# Side-chain swaps in a minibinder against a mobilization protein

The binder covered a helical surface of a mobilization protein, where a patch of nonpolar side chains lies among charged ones, mostly arginine and lysine. Nothing described here was made or assayed: all structures, rankings and effects on binding are computed predictions.

Target sequence, possibly a single domain: MAKLSIEARIAQLEARKQALKARLGKQERAIDTRRKVLLGAMLLDTIERARAGQGRPEDRDVAVMLEGWVTRELPGFLKRTIDRTLFADFITSEEGSHTETEQ

Starting binder, 92 residues: SEEEALLDHIEAVQPKLWLAEFPYARRAGEMPADARKAREVEALVDRAERLKNSLWDALLDTDDPAERRRAVRDARRELGRIERELDAVLAS

This is the structural model for those sequences.
């Protein structure tokens, strides 16, 4: 009555350990996701503002370099066709200069 | 489980809040486009993070099913409030 059996207490501690591990894993993934979302937002905002003739003058030169780099590298980075269609404004016409369709 | 599903739902809402914060945040040397909206979204970002942490704390600290169900119910209501407040900010 004053306390659980030793075996029951061990089971409780193990269950709590597994729950804390699950929380830690979710936290690590959430941090990773947040970092990617914020960097993507910053990158696209910079490019989009420059396309609209907005933003600081010094940012427009950076935007040209960023857009050029994204346009060159994104086709090789994205493997799935559905993902590539999300970025049609960057990779619409030149998919590695080879397009072969027989079927 | 309902508990795991709610945690997943909070984590699905969080990116919407982070992205909503971005248009009102300003880079160095720029004035905020709408300082009131920026503060409101920042508050929602903080509330969602606190909600997630408090739900985890409650679920880790109790074995009582009734207390766990209550924690889930309260968290679900708060998430709903956060989502409605975000919609209101974005609509204004």
């Amino acid at each position: 009555m004053a306390k659980l059996s030793i075996e029951a207490r061990i089971a409780q501690l193990e269950a709590r350990k597994q729950a804390l591990k699950a929380r830690l894993g979710k936290q690590e993934r959430a941090i990773d996701t947040r970092r990617k979302v914020l960097l993507g937002a910053m990158l696209l905002d910079t490019i989009e503002r420059a396309r609209a003739g907005q933003g600081r003058p010094e940012d427009r030169d950076v935007a040209v370099m960023l857009e050029g780099w994204v346009t060159r590298e994104l086709p090789g980075f994205l493997k799935r066709t559905i993902d590539r269609t999300l970025f049609a404004d960057f990779i619409t016409s030149e998919e590695g200069s080879h397009t072969e369709t027989e079927q | 489980s309902e508990e795991e599903a709610l945690l997943d739902h909070i984590e699905a809402v969080q990116p919407k809040l982070w992205l909503a914060e971005f248009p009102y945040a300003r880079r160095a040397g720029e004035m905020p486009a709408d300082a009131r909206k920026a503060r409101e979204v920042e508050a929602l970002v903080d509330r969602a993070e606190r909600l997630k942490n408090s739900l985890w704390d409650a679920l880790l600290d109790t074995d009582d099913p009734a207390e766990r169900r209550r924690a889930v119910r309260d968290a679900r209501r708060e998430l709903g409030r956060i989502e409605r407040e975000l919609d209101a900010v974005l609509a204004s």

The binder's first helix laid W18, L19 and F22 along the target from T33 to D45, flanked by salt bridges to target K26, D45 and R49. Its second helix set W56 and L60 against the stretch from target A19 to K26, with salt bridges to R16 and R23. Each mutant was compared with the reference, the best design up to that point.

## A28S

A28S ranked about level with the starting design. The alanine, in the first helix, had no steady contact with the target, and the serine only grazed target R56. The salt bridge from binder D61 to target R16 disappeared at no evident cost. The swap was not kept.

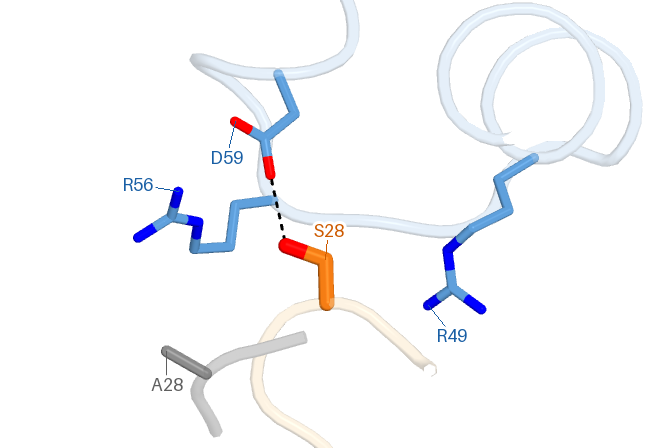
A28S near target R49, R56 and D59, with the old binder overlaid on the new pose, the old side chain gray, the new one orange and target residues blue. Only one of the repeated predictions is pictured each time, with dashes for its possible hydrogen bonds; the description keeps to bonds found in a majority of the models.

## N53S

N53S ranked lower and was dropped. The asparagine, in the second helix, had only brushed target R23, yet with serine the complex could not be modelled reliably. A shorter side chain may fail to reach the arginine, but so light a contact does not fully explain the loss.

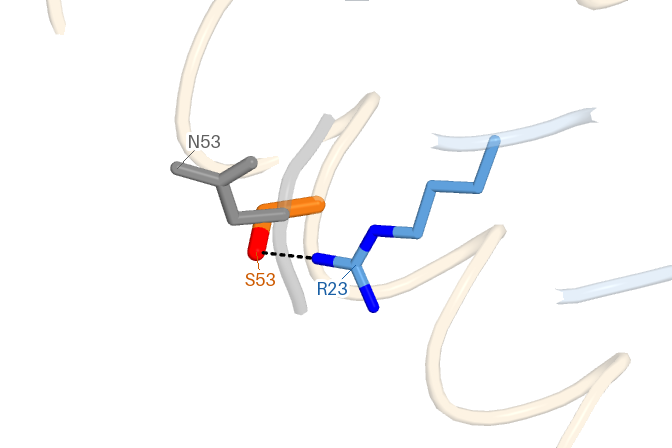
N53S beside target R23.

## W18Q/N53Q/D57Y

This mutant ranked far lower, and its placement on the target was uncertain. Binder W18 had covered target T33, R34 and V37, N53 had grazed R23, and D57 had formed a salt bridge with R23. Losing both an aromatic surface and a complementary charge plausibly hurt, although the swaps could not be judged separately.

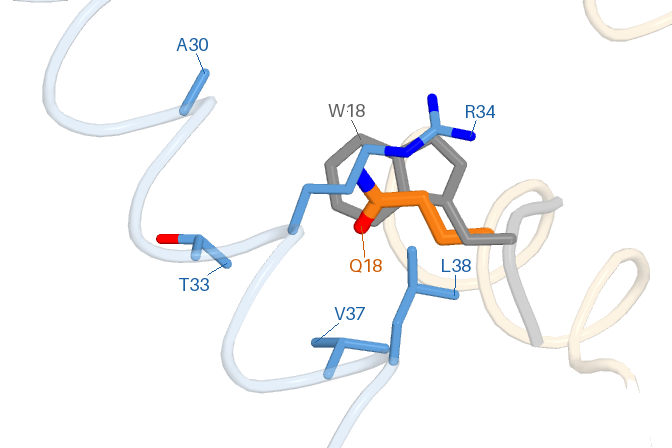
W18Q near target T33, R34 and V37, with the mutant overlaid on the earlier pose.

## W56D

W56D ranked below the reference. The tryptophan had rested against target A22, R23 and K26, whereas the aspartate engaged only R23, though it added a salt bridge there. Binder L60 shifted from target A19 toward R16, and D61 lost its bridge to R16. The new charge pair apparently could not replace a broad ring lying over the aliphatic parts of these side chains.

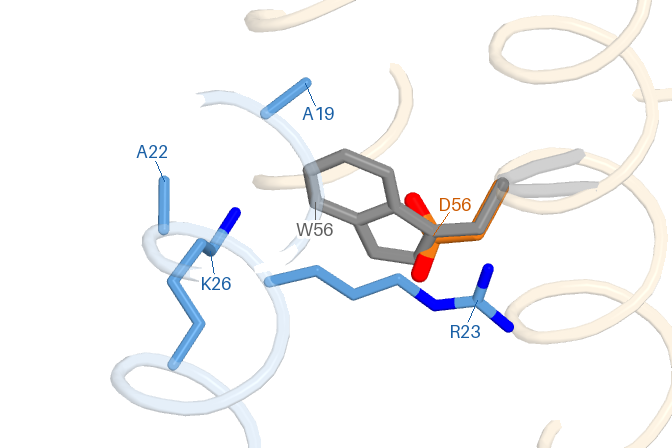
W56D with target A22, R23 and K26.

## L60I

L60I ranked higher and became the reference. Isoleucine retained the leucine's backbone hydrogen bond to target R16 and its contacts with A19 and L20, and also nestled against R16. The salt bridge to that arginine passed from binder D61 to D63. Branching closer to the backbone probably suited this shallow nonpolar site.

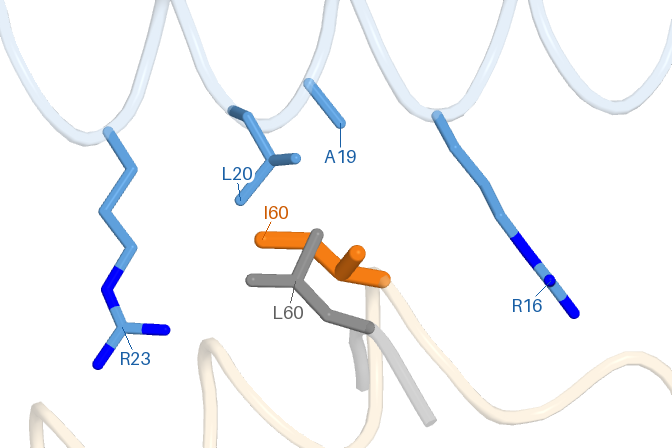
L60I with target R16, A19, L20 and R23.

## E11T/L19Y/N53M

Together these swaps ranked lower than the L60I reference. Binder T11 lost the glutamate's salt bridge to target K26, and Y19 lay against target A41 and L44 instead of V37. Binder N53 donated or accepted a hydrogen bond at target R23 in this reference, but methionine only skimmed that residue. The lost polar contacts or the displaced packing could each have contributed.

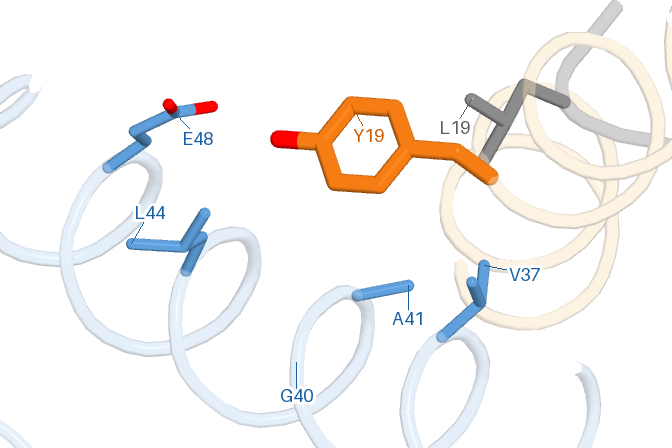
L19Y with target V37, A41 and L44.

## N53E/A58S/I60L

The ranking fell far lower for this mutant, which yielded no dependable model of the complex. It replaced the asparagine bonded to target R23, altered an alanine with no steady target contact, and undid the favorable isoleucine swap. Glutamate might have been expected to pair with R23, but any such benefit did not rescue the combination.

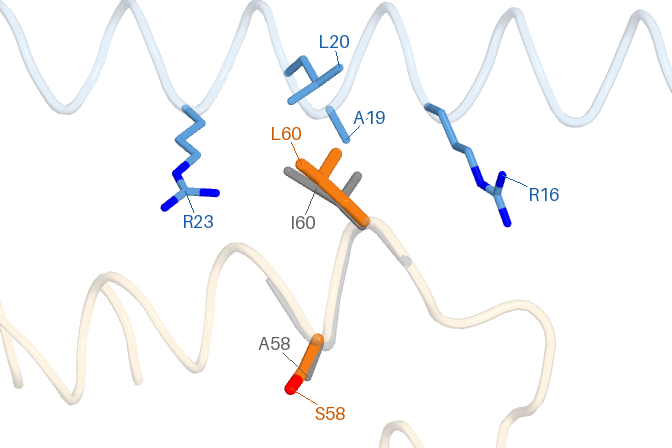
I60L and A58S, overlaid on the earlier pose, with target R16, A19, L20 and R23.

## P15R/W18Y/V45D

This combination ranked higher and was carried forward along with L60I. Binder R15 lightly touched target T33, where proline had made no steady contact. Y18 kept the tryptophan's contacts with target R34 and V37 and exchanged T33 for the nonpolar L38. In the second helix, binder V45 had merely brushed R34, while the aspartate formed a salt bridge with it. Ring packing and charge pairing around that arginine offer a likely explanation, but no single swap could be credited.

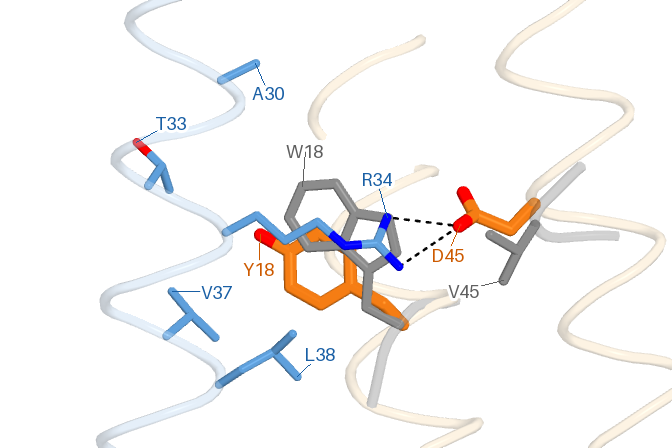
W18Y and V45D with target T33, R34, V37 and L38.

## P23Y

P23Y ranked higher still and joined the reference. The proline had no steady target contact, whereas the tyrosine lay against target D45, and binder E30 regained its starting salt bridge with target R49. The ring probably extended the covered surface. Removing a proline, which lacks a backbone amide hydrogen, may also have steadied the first helix.

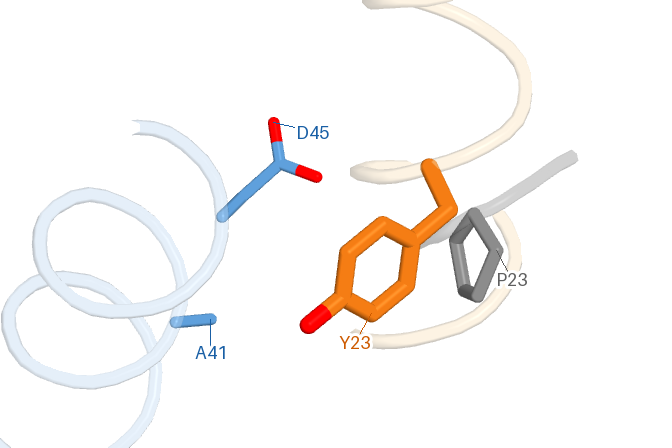
P23Y with target A41 and D45.

## Y18F/R26E/D57R

These swaps ranked far lower, leaving the binder's position unresolved. In the reference, binder R26 formed a salt bridge with target D45 and a hydrogen bond with T46, despite the nearby positive R49, and binder D57 paired with target R23. Reversing both charges would turn those attractions into repulsions. The effect of removing the Y18 hydroxyl could not be separated from this.

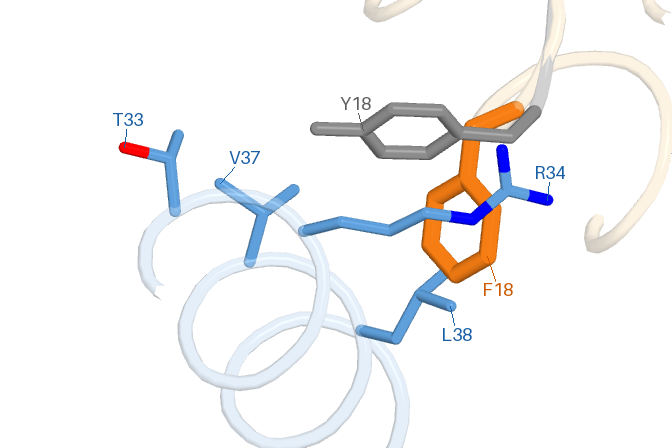
Y18F near target R34, V37 and L38, with the mutant overlaid on the earlier pose.

## E30D

E30D left the ranking essentially unchanged and was not adopted. The shorter acid lost the salt bridge to target R49, while binder R26 settled against target D45. Either the peripheral bridge mattered little or the added contact offset its loss.

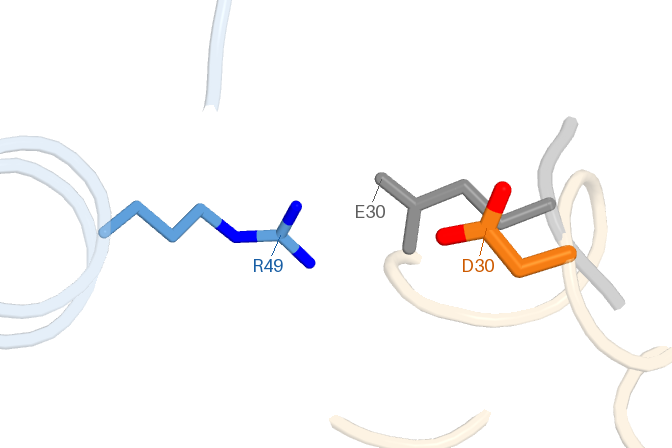
E30D beside target R49.

## A58S

On its own, A58S ranked alongside the reference, which was retained. Neither side chain made steady contact with the target. This suggested that the other swaps had caused the drop in N53E/A58S/I60L, although the reference had changed since then.

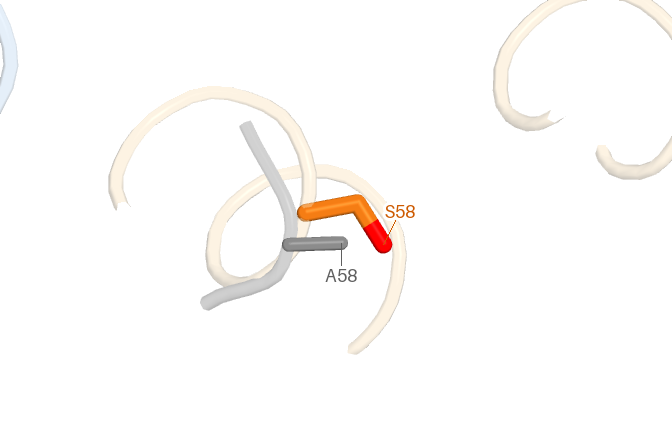
A58S, with no target residue close enough to be drawn.

## K52L

K52L ranked far lower. The lysine, in the second helix, had only glanced off target A30, yet the leucine mutant could not be placed with confidence. The interface contacts did not account for so large an effect.

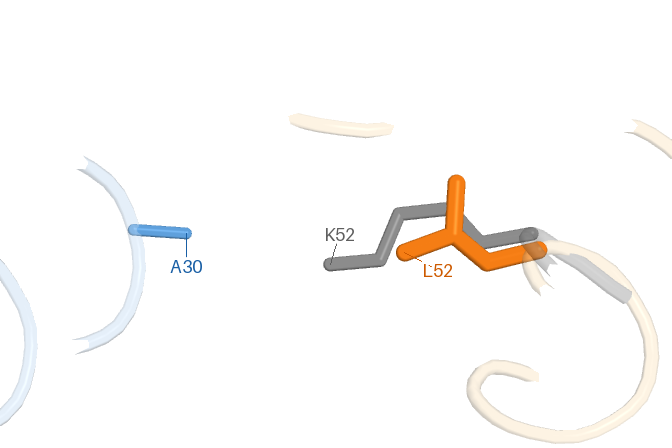
K52L near target A30, with the mutant overlaid on the earlier pose.

## E11N

E11N ranked neither clearly higher nor lower and was set aside. The asparagine gave up the salt bridge to target K26 and made only slight contact with A30. Binder D8 also paired with K26 in the reference, which may have made the glutamate dispensable. Loss of this bridge alone therefore seemed unlikely to explain the E11T/L19Y/N53M result.

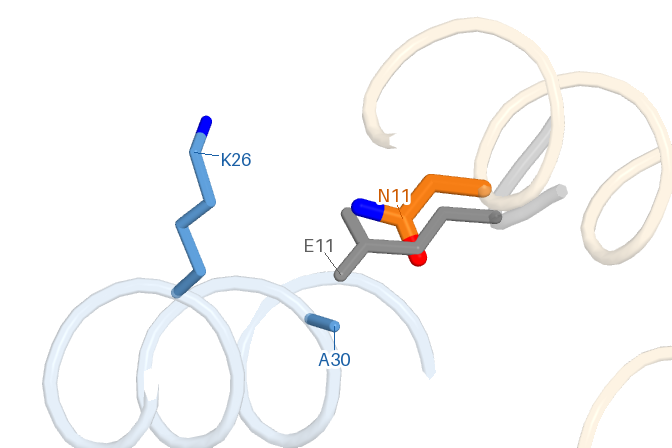
E11N with target K26 and A30.

## D8Q/Y18Q/D63Y

This mutant ranked far below the reference. Binder Q8 reduced the salt bridge with target K26 to a faint contact, and Q18 kept R34 but left V37 and L38. In the loop, binder D63 had been hydrogen-bonded to target Q12, whereas tyrosine only grazed Q12 and R16. The E30 bridge to target R49 and the I60 backbone bond to R16 also vanished, so the losses spanned the interface.

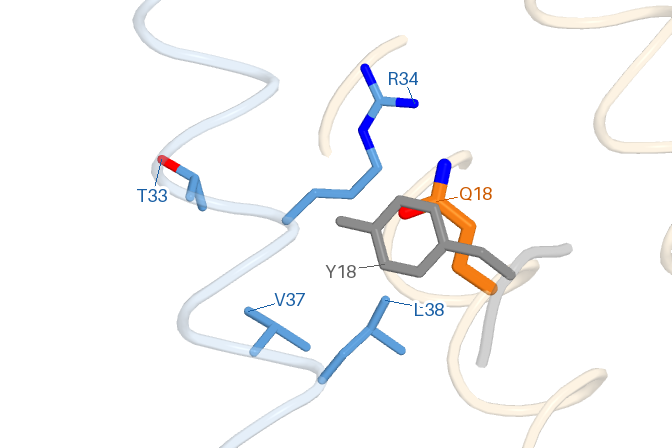
Y18Q with target R34, V37 and L38.

## A35G

A35G made no appreciable difference to the ranking and was not retained. Neither residue steadily contacted the target from this position in the second helix. Glycine generally destabilizes helices, but no penalty was apparent here.

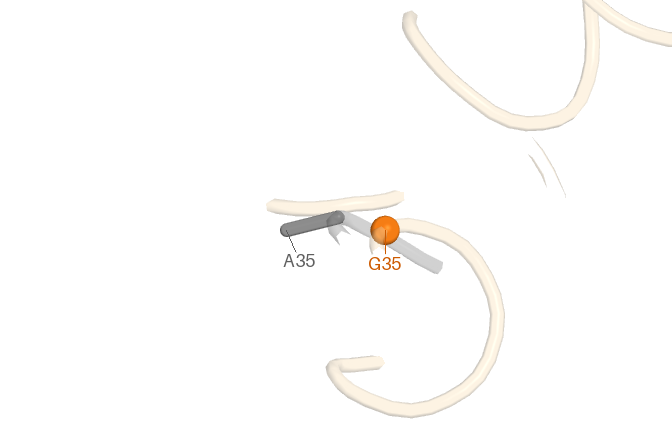
A35G, with no target residue near enough to be shown.

## Y18W/W56Y/D63T

This set ranked far lower. Binder W18 held only target R34, losing V37 and L38, and Y56 held only R23, losing A22 and K26. T63 replaced the hydrogen bond to target Q12 with a marginal contact. Binder Y23 also left target D45, and I60 lost its backbone bond to R16. Keeping both positions aromatic was not enough, perhaps because ring size mattered, though the loop swap could share the blame.

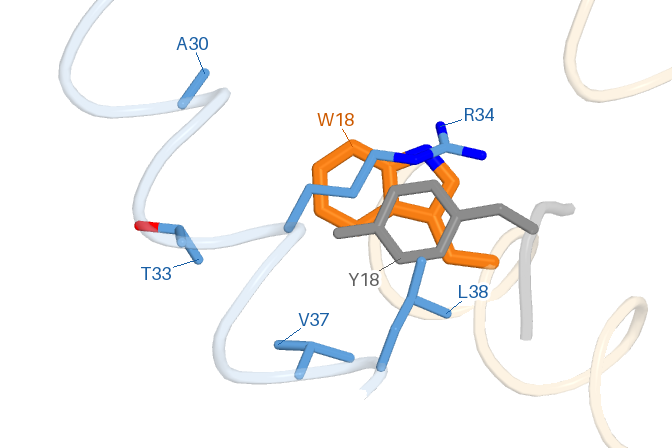
Y18W with target R34, V37 and L38.

## The resulting design and the target's preferences

The best design was P15R/W18Y/P23Y/V45D/L60I. It ranked far higher than the start, and its interface was predicted with confidence.

Final sequence: SEEEALLDHIEAVQRKLYLAEFYYARRAGEMPADARKAREVEALDDRAERLKNSLWDALIDTDDPAERRRAVRDARRELGRIERELDAVLAS

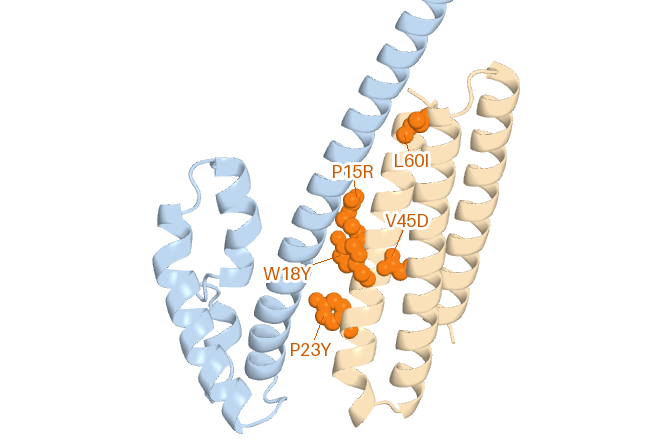
The final complex, with the target pale blue, the binder pale orange and side chains that differ from the start as orange spheres.

The predictions favored nonpolar coverage from both binder helices. In the first, Y18, L19 and F22 covered the patch around target V37, L38, A41 and M42, and Y23 extended the contact at target D45. In the second, they favored the broad ring of W56 over target A22, R23 and K26, and isoleucine at 60 against R16, A19 and L20. Single swaps supported Y23, W56 and I60, while Y18 was assessed only in combinations and F22 was never varied.

Around this core, the favored models matched the target's charges: binder D8 faced K26, D45 faced R34, D57 faced R23, and R26 faced target D45. Binder N53 and D63 supplied hydrogen bonds to target R23 and Q12. The salt bridges from binder E11 and E30 could each be lost with little predicted effect.

The predictions argued against aspartate at 56, serine at 53 and leucine at 52, even though the lysine there scarcely met the target. On the weaker evidence of combined swaps, they also disfavored glutamine at 18, replacing D63, and reversing the charges at 26 and 57.